# Substitutions in a minibinder against Actin-binding Rho-activating protein

The target is Actin-binding Rho-activating protein.

Target sequence: MEQNDAIQSKDDVYSKDFAPKKINKDSSEYGRPKPGTLTEQRAKKAAAHVHREMLTLCEVVEDYGKRDKEDGPIRITFGRLFTIYVNISDKVVGTLLRARKHKMIDFEGEMLFQKRDDHVIITLLLEGSELKAAIRAHAAANPKD

Starting binder sequence: MSYKEKAIEVLEEFLDAVEKGEEPSEEFVKKIASEVADVLEEAGELDEANVFREAKENAIIKEMRMQLRNYYDYLELQ

Structure prediction before any mutation:
Amino acid sequence: MEQNDAIQSKDDVYSKDFAPKKINKDSSEYGRPKPGTLTEQRAKKAAAHVHREMLTLCEVVEDYGKRDKEDGPIRITFGRLFTIYVNISDKVVGTLLRARKHKMIDFEGEMLFQKRDDHVIITLLLEGSELKAAIRAHAAANPKD
Amino acid sequence: MSYKEKAIEVLEEFLDAVEKGEEPSEEFVKKIASEVADVLEEAGELDEANVFREAKENAIIKEMRMQLRNYYDYLELQ
Repeated sequence: MEQNDAIQSKDDVYSKDFAPKKINKDSSEYGRPKPGTLTEQRAKKAAAHVHREMLTLCEVVEDYGKRDKEDGPIRITFGRLFTIYVNISDKVVGTLLRARKHKMIDFEGEMLFQKRDDHVIITLLLEGSELKAAIRAHAAANPKD
Repeated sequence: MSYKEKAIEVLEEFLDAVEKGEEPSEEFVKKIASEVADVLEEAGELDEANVFREAKENAIIKEMRMQLRNYYDYLELQ
């Protein structure tokens, strides 16, 4: 029986820079993984997965969003996006936060909660041929994705 | 311990249960949401606490799981 992709993976949160969670009061944060180590290989796989999740998010917003103006960006409310993501992944806000940092998406606020922030507008910054090119580039660089 | 660290501990209990592959019961998910809300209320973060109190009353279990995971991801990105 085929296994669905893990939608809830702690590795996605920890794999960037390999920062340990705070388990002990005296624990130090780890630095970047050294090239060629098993830890570095895991970090690269996790980063590629996070990047694919961001590209999927852009595709979803492109498919379900609307332009308010003919030449304007595609936009969708957070409440609607949350509802769509119920059947896609439970990591929608983590993906939104990362996508904003990478200039793929924009929105106001430090955090987004269903109900409270349903009205917040998500604006798509990476779309059309540029989005398609980014998806092809990602697939070429990460054939196992 | 800061309230964010306390919330992370509660949420890690939830994520550990999910990682074991069993679908968490509605009762367990509501318990976790209530515990997160309690941590937030004690810290004076009333708007955020209310999100988890209201989500418990109105949420489909899948949406409540998403809220818990989303909050965990946010705290970890800080």

All structures and binding changes here are computed rather than measured, reflecting how a structure prediction model rates each variant's interface.

## Tyr71 to Ile

Changing Tyr71 to Ile in binder helix 4 is predicted to weaken binding greatly. The tyrosine rests against the target's Phe113, and with isoleucine the model cannot place the binder reliably. A short, branched side chain probably cannot replace the broad contact between aromatic rings. The starting design remains the incumbent, the best so far and the basis for each comparison.

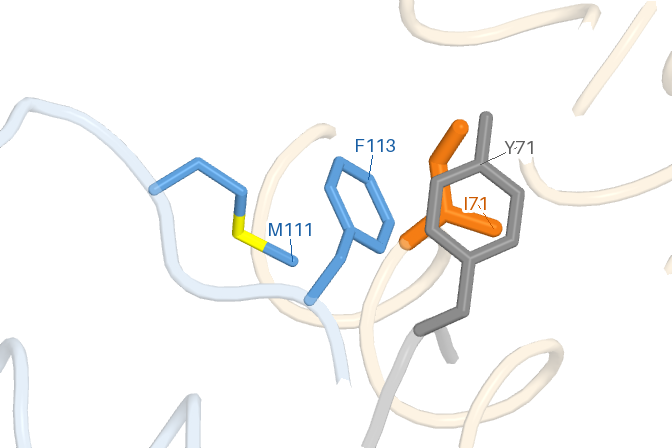
Tyr71 to Ile, with the old side chain in gray, the new one in orange, and target residues Met111 and Phe113 in blue. Each close-up shows one of several predicted models, with close polar atoms joined by dashes; a bond that most other predictions lack is treated as absent in the text.

## Leu77 to Asn

The calculation strongly disfavors Leu77 to Asn, near the end of binder helix 4, so leucine stays. It lies against the target's Leu97 and Arg98, whereas the mutant has no dependable binding position. A small polar amide is presumably a poor partner for leucine and the hydrocarbon stem of arginine.

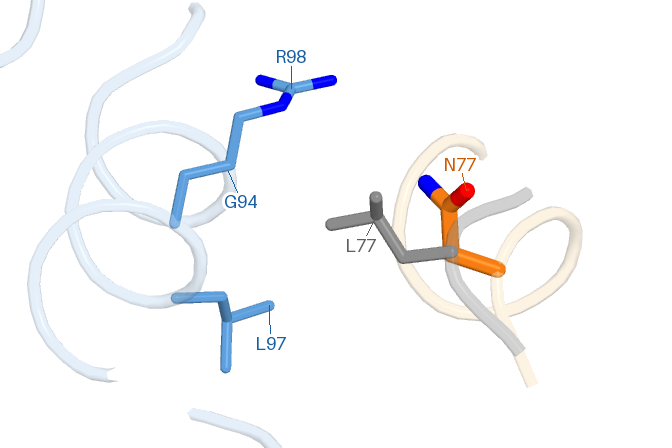
Leu77 to Asn beside target residues Gly94, Leu97 and Arg98.

## Glu48 to Ile, Phe52 to Leu, Arg69 to Phe and Tyr74 to Leu

This mutant is expected to be a much weaker binder and is dropped. In the incumbent, Glu48 and Phe52 of helix 3 touch target Phe113, and Glu48 forms a salt bridge with target Arg116. On helix 4, Arg69 meets target Asp90 and Lys91, while Tyr74 meets target Leu97, Glu110 and Met111. The mutant's placement is uncertain. Losing aromatic rings may matter, but no single substitution can be blamed.

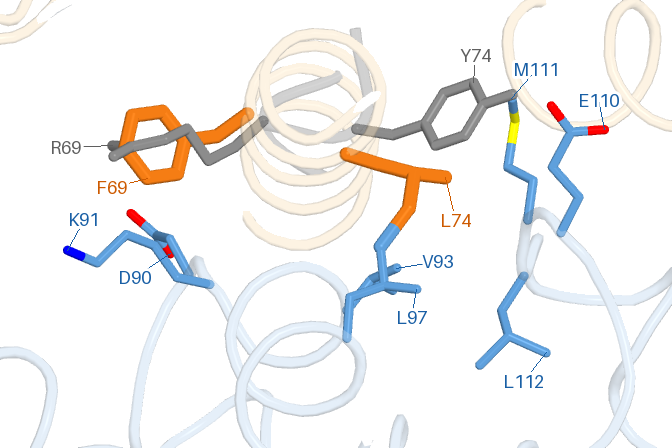
Tyr74 to Leu and Arg69 to Phe, with target residues including Asp90, Lys91, Leu97 and Glu110.

## Asn70 to Ile

With Asn70 to Ile in binder helix 4, the modelled interface deteriorates sharply, and asparagine is retained. Asn70 touches target Val93 and hydrogen-bonds to its backbone. Isoleucine's side chain cannot make that bond and may leave a buried backbone group without a partner, though there is no trustworthy mutant complex to inspect.

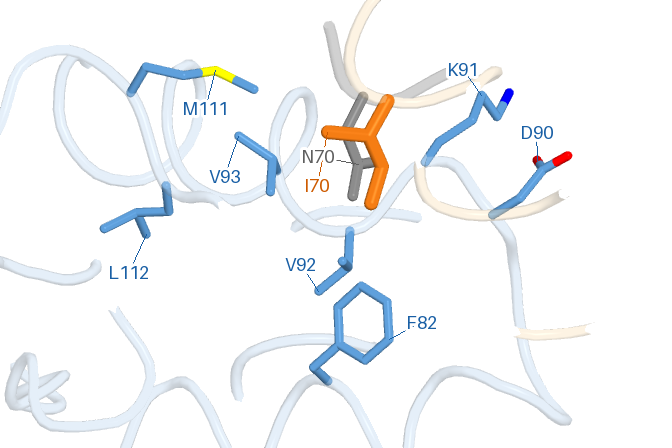
Asn70 to Ile among target residues including Val92 and Val93.

## Arg65 to Lys

Arg65 to Lys, also in binder helix 4, leaves predicted binding about the same. Neither side chain touches the target consistently, and both are long and positively charged, so there is little reason to expect a difference. The incumbent keeps arginine.

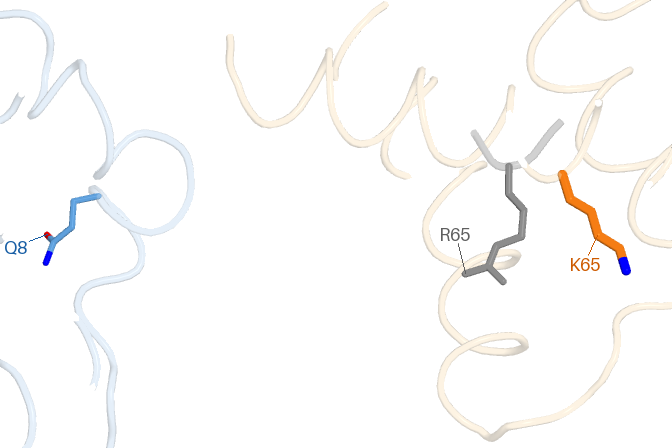
Arg65 to Lys, shown with target Gln8.

## Gln67 to His

Gln67 to His in binder helix 4 is predicted to weaken binding and is not kept. Glutamine fits against target Phe82, Phe113 and Gln114, hydrogen-bonding to the Gln114 backbone. Histidine loses that bond and the Phe82 contact. The binder also shifts, separating its Lys62 from target Val86 and its Glu63 from target Phe82 and Gln114. The rigid ring apparently cannot reproduce the geometry of the flexible amide.

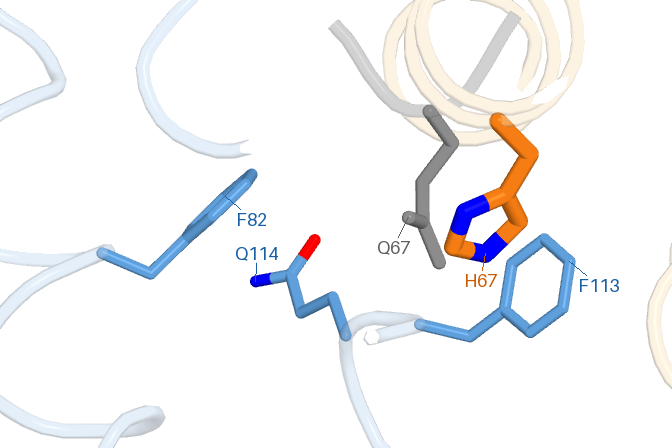
Gln67 to His with target Phe82, Phe113 and Gln114.

## Leu15 to Ser, Arg65 to Leu, Met66 to Val and Glu76 to Tyr

The calculation heavily disfavors this combination, and the incumbent stands. Of these binder residues, only Met66 in helix 4 steadily touches the target, at Phe82, Tyr85, Val86 and Asp90. The mutant cannot be positioned with confidence. Valine may be too short for that largely hydrophobic patch, or serine may unsettle binder helix 1, but the effects are not separated.

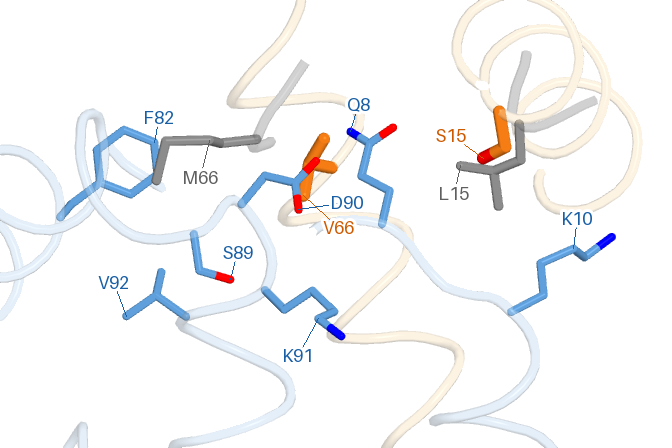
Met66 to Val and Leu15 to Ser, overlaid on the earlier design's pose, with target residues including Phe82 and Asp90.

## Glu48 to Lys

Glu48 to Lys reverses a charge in binder helix 3, yet predicted binding is essentially unchanged. Lysine still touches target Phe113. It gives up the salt bridge to target Arg116, but the binder's Asp47 takes over that pairing, which may explain the tolerance. The substitution is not carried forward.

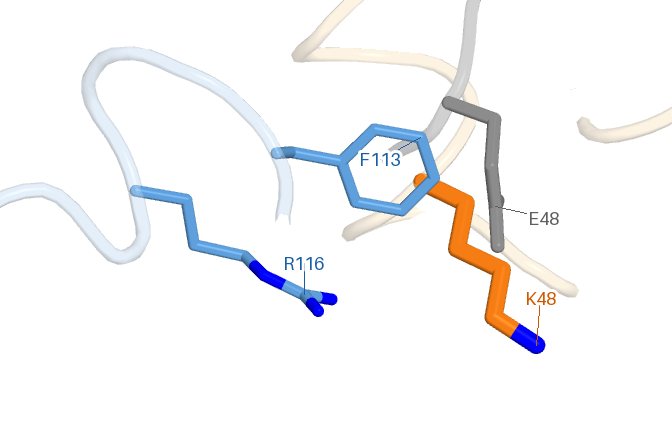
Glu48 to Lys next to target Phe113 and Arg116.

## Glu63 to Tyr, Arg69 to Met, Glu76 to Asn and Leu77 to Lys

These helix 4 substitutions together are expected to give a weaker binder, and none is kept. Tyr63 adds contact with target Val86 but lacks glutamate's hydrogen bond to target Gln114. Met69 touches target Asp90 and no longer Lys91, while position 76 stays out of contact. Lys77 trades leucine's packing for a positive charge near target Arg98, a plausible cost.

Elsewhere, gains such as a salt bridge from binder Glu54 to target Lys115 accompany losses, as binder Gln67 and Tyr74 part from target Phe82 and Leu97, respectively.

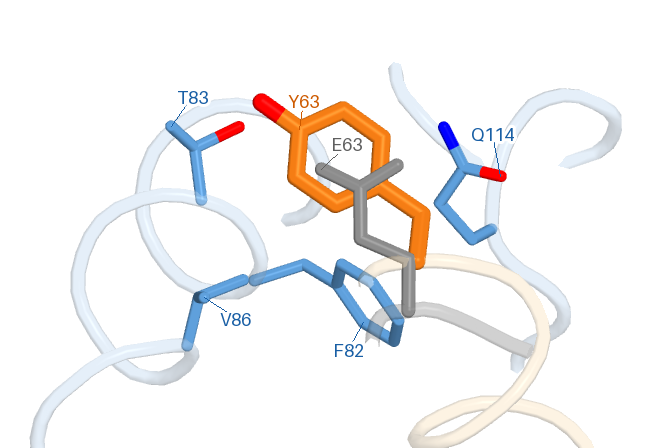
Glu63 to Tyr with target Phe82, Thr83, Val86 and Gln114.

## Asp47 to Ser

The calculation is indifferent to Asp47 to Ser in binder helix 3, so aspartate remains. It has no consistent target contact in the incumbent, while serine hydrogen-bonds to target Arg116. The extra bond may add little because binder Glu48 already engages that arginine.

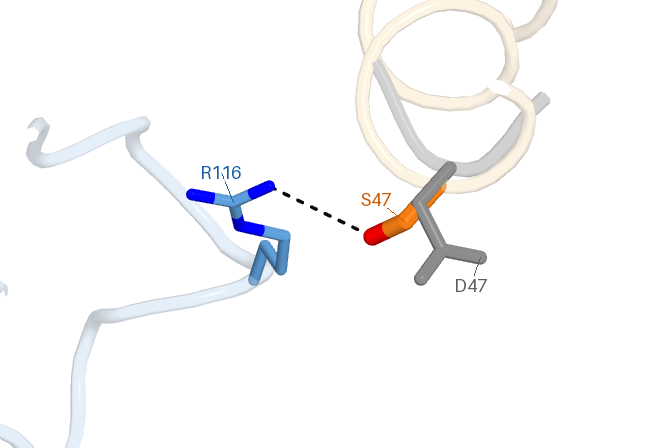
Asp47 to Ser beside target Arg116.

## Leu77 to Lys

On its own, Leu77 to Lys in the binder is predicted to weaken binding severely and is discarded. The model finds no reliable arrangement for the complex. As with asparagine, losing hydrophobic contact with target Leu97 and Arg98 is a likely cause, perhaps compounded by charge repulsion. The earlier combination containing Lys77 suffers less, so its cost seems to depend on context.

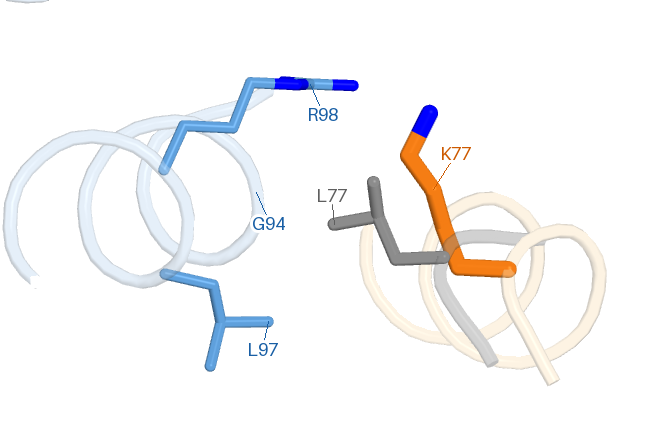
Leu77 to Lys with target Gly94, Leu97 and Arg98.

## Arg69 to Gln

Arg69 to Gln in binder helix 4 is predicted to strengthen binding. Arginine touches target Asp90 and Lys91, holding its positive charge close to the lysine's. Neutral glutamine preserves the contacts, and binder Asp73 gains a salt bridge to Lys91. Removing the repulsion plausibly lets that lysine settle beside an acidic partner. This mutant becomes the incumbent.

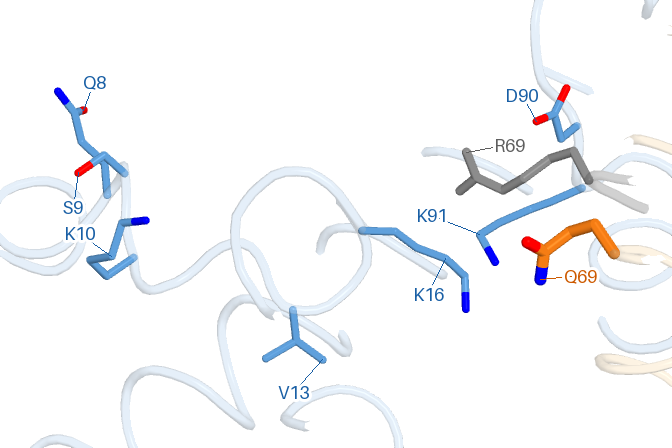
Arg69 to Gln amid target residues including Asp90 and Lys91.

## Gln69 to Trp

The modelled interface deteriorates with Gln69 to Trp at the same binder position. Tryptophan touches target Lys91 but not Asp90. Binder Asp73 loses its bridge to Lys91, and binder Gln67 leaves target Phe82. Neutrality alone thus seems insufficient, as a bulky ring may disturb neighboring contacts. Glutamine stays.

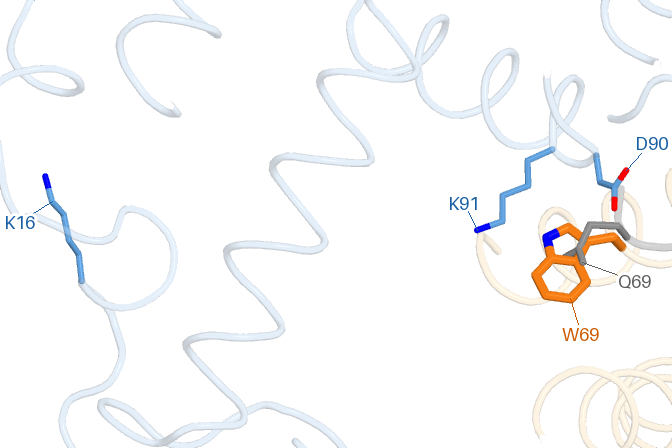
Gln69 to Trp with target Lys16, Asp90 and Lys91.

## Leu15 to Val

Leu15 to Val in binder helix 1 is favored by the calculation and joins the incumbent. Neither residue has a lasting target contact, but binder Asn70 gains a hydrogen bond to the backbone of target Val92. The smaller side chain may adjust how the helices sit together, although the contacts do not establish this.

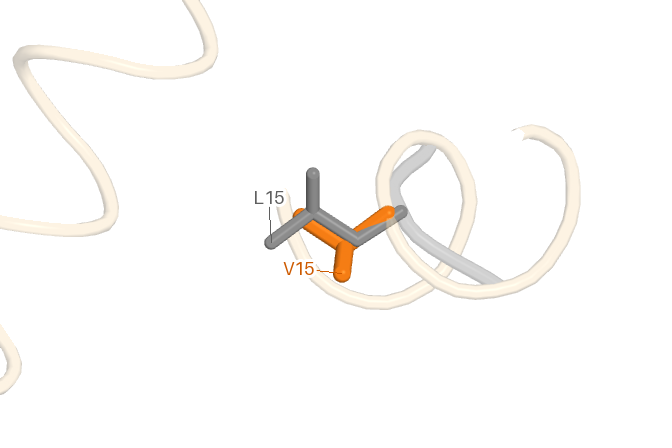
Leu15 to Val, with the old binder overlaid on the new pose and no target residue near enough to draw.

## Ile60 to Pro

Ile60 to Pro, in the binder loop before helix 4, is expected to give a stronger binder and is carried forward. Neither residue engages the target steadily, so contacts do not explain the result. Proline restricts backbone motion and might help hold the loop in a suitable shape.

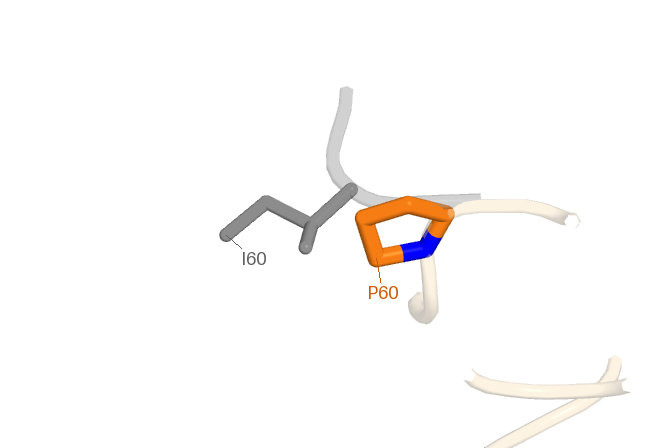
Ile60 to Pro, with no target residue within drawing range.

## Tyr74 to Ala

A large loss of predicted binding follows Tyr74 to Ala in binder helix 4. Tyrosine spans target Leu97, Glu110 and Met111 and hydrogen-bonds to Glu110. Alanine reaches only Met111, and the bridge from binder Asp73 to target Lys91 also disappears. A large ring with a polar tip appears well suited to this mixed surface, and the incumbent retains it.

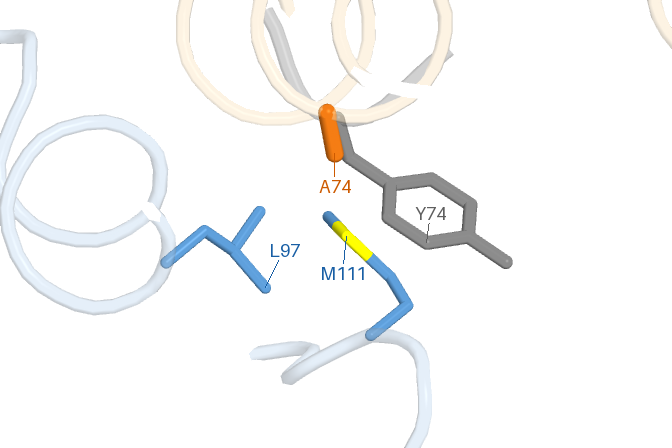
Tyr74 to Ala with target Leu97 and Met111, the old binder overlaid on the new pose.

## Ala33 to His, Asp47 to Glu, Glu48 to Val and Met64 to Gln

The modelled interface improves with this set, which becomes the incumbent. In binder helix 3, Glu47 takes over the salt bridge to target Arg116, while Val48 maintains contact with target Phe113. Binder positions 33 (helix 2) and 64 (helix 4) lack steady target contacts before and after. Binder Val51 loses touch with target Arg116, and binder Gln67 with target Gln114, hydrogen bond included.

Dividing the work between an acid and a hydrophobic neighbor may suit this patch, but no substitution can be credited individually.

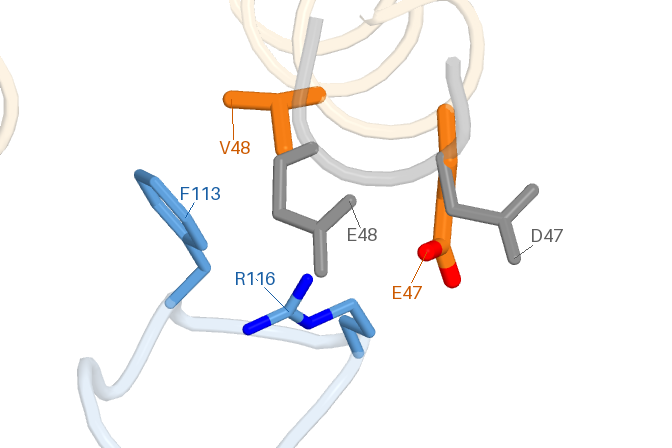
Glu48 to Val and Asp47 to Glu beside target Phe113 and Arg116.

## Glu47 to Asp, Val51 to Leu, Glu63 to Arg and Asn70 to His

This mutant is disfavored by the calculation and is not adopted. In binder helix 3, the shorter Asp47 loses the bridge to target Arg116, though Leu51 now reaches that residue. In helix 4, Arg63 lacks the hydrogen bond to target Gln114, while His70 adds contacts with target Phe82, Lys91 and the Asp90 backbone.

The binder shifts, and its Met66, Gln69 and Asp73 lose their respective links to target Tyr85, Asp90 and Lys91. Local gains seem to be outweighed, although the cause cannot be assigned to one substitution.

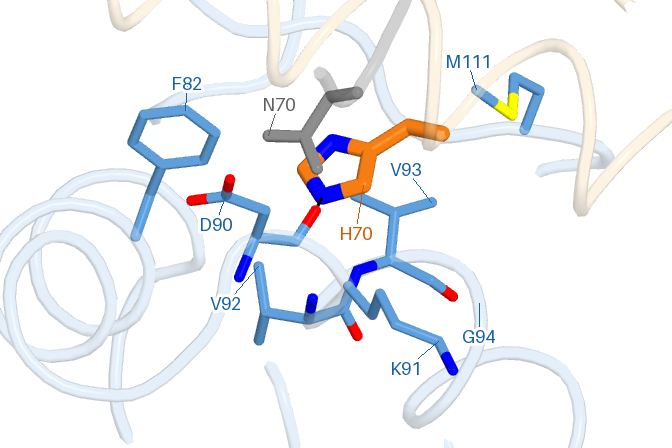
Asn70 to His among target residues including Phe82, Asp90, Val92 and Val93.

## The resulting design

The best design carries Leu15 to Val, Ala33 to His, Asp47 to Glu, Glu48 to Val, Ile60 to Pro, Met64 to Gln and Arg69 to Gln. It is predicted to bind much more strongly than the start. Its interface is modelled with confidence and includes a salt bridge from binder Lys4 to target Glu110.

Final binder sequence: MSYKEKAIEVLEEFVDAVEKGEEPSEEFVKKIHSEVADVLEEAGELEVANVFREAKENAPIKEQRMQLQNYYDYLELQ

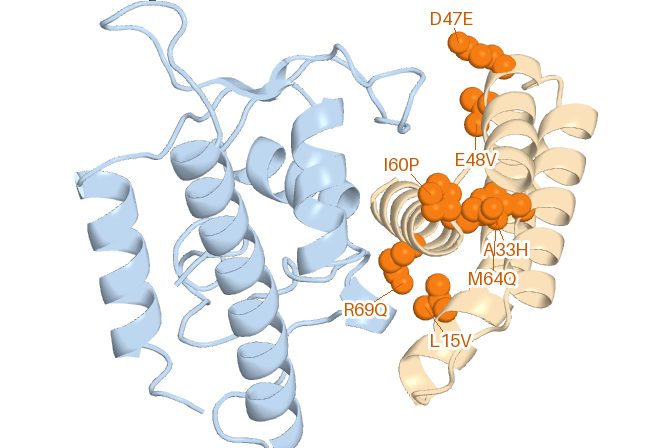
The whole final complex, with the target in pale blue, the binder in pale orange, and side chains that differ from the start as orange spheres.

## What this target wants from a binder

The predictions favor an interface carried mainly by binder helix 4. They prefer tyrosine at 71 against target Phe113, tyrosine at 74 across target Leu97, Glu110 and Met111, and leucine at 77 beside target Leu97 and Arg98. Binder Met66 covers the patch around target Phe82, though it is never changed alone.

Amides suit the polar positions. Binder Asn70 bonds to the target backbone, Gln67 is preferred over histidine, and Gln69 allows Asp73 to pair with target Lys91. On helix 3, the favored design offers an acid to target Arg116 and hydrophobic residues at 48, 51 and 52 to target Phe113. Away from the interface, the calculation also favors binder Val15 and Pro60.

The predictions argue against shrinking the interface tyrosines, placing a hydrophobic side chain at binder position 70, putting a polar or positive one at 77, or filling position 69 with a positive charge or a bulky ring.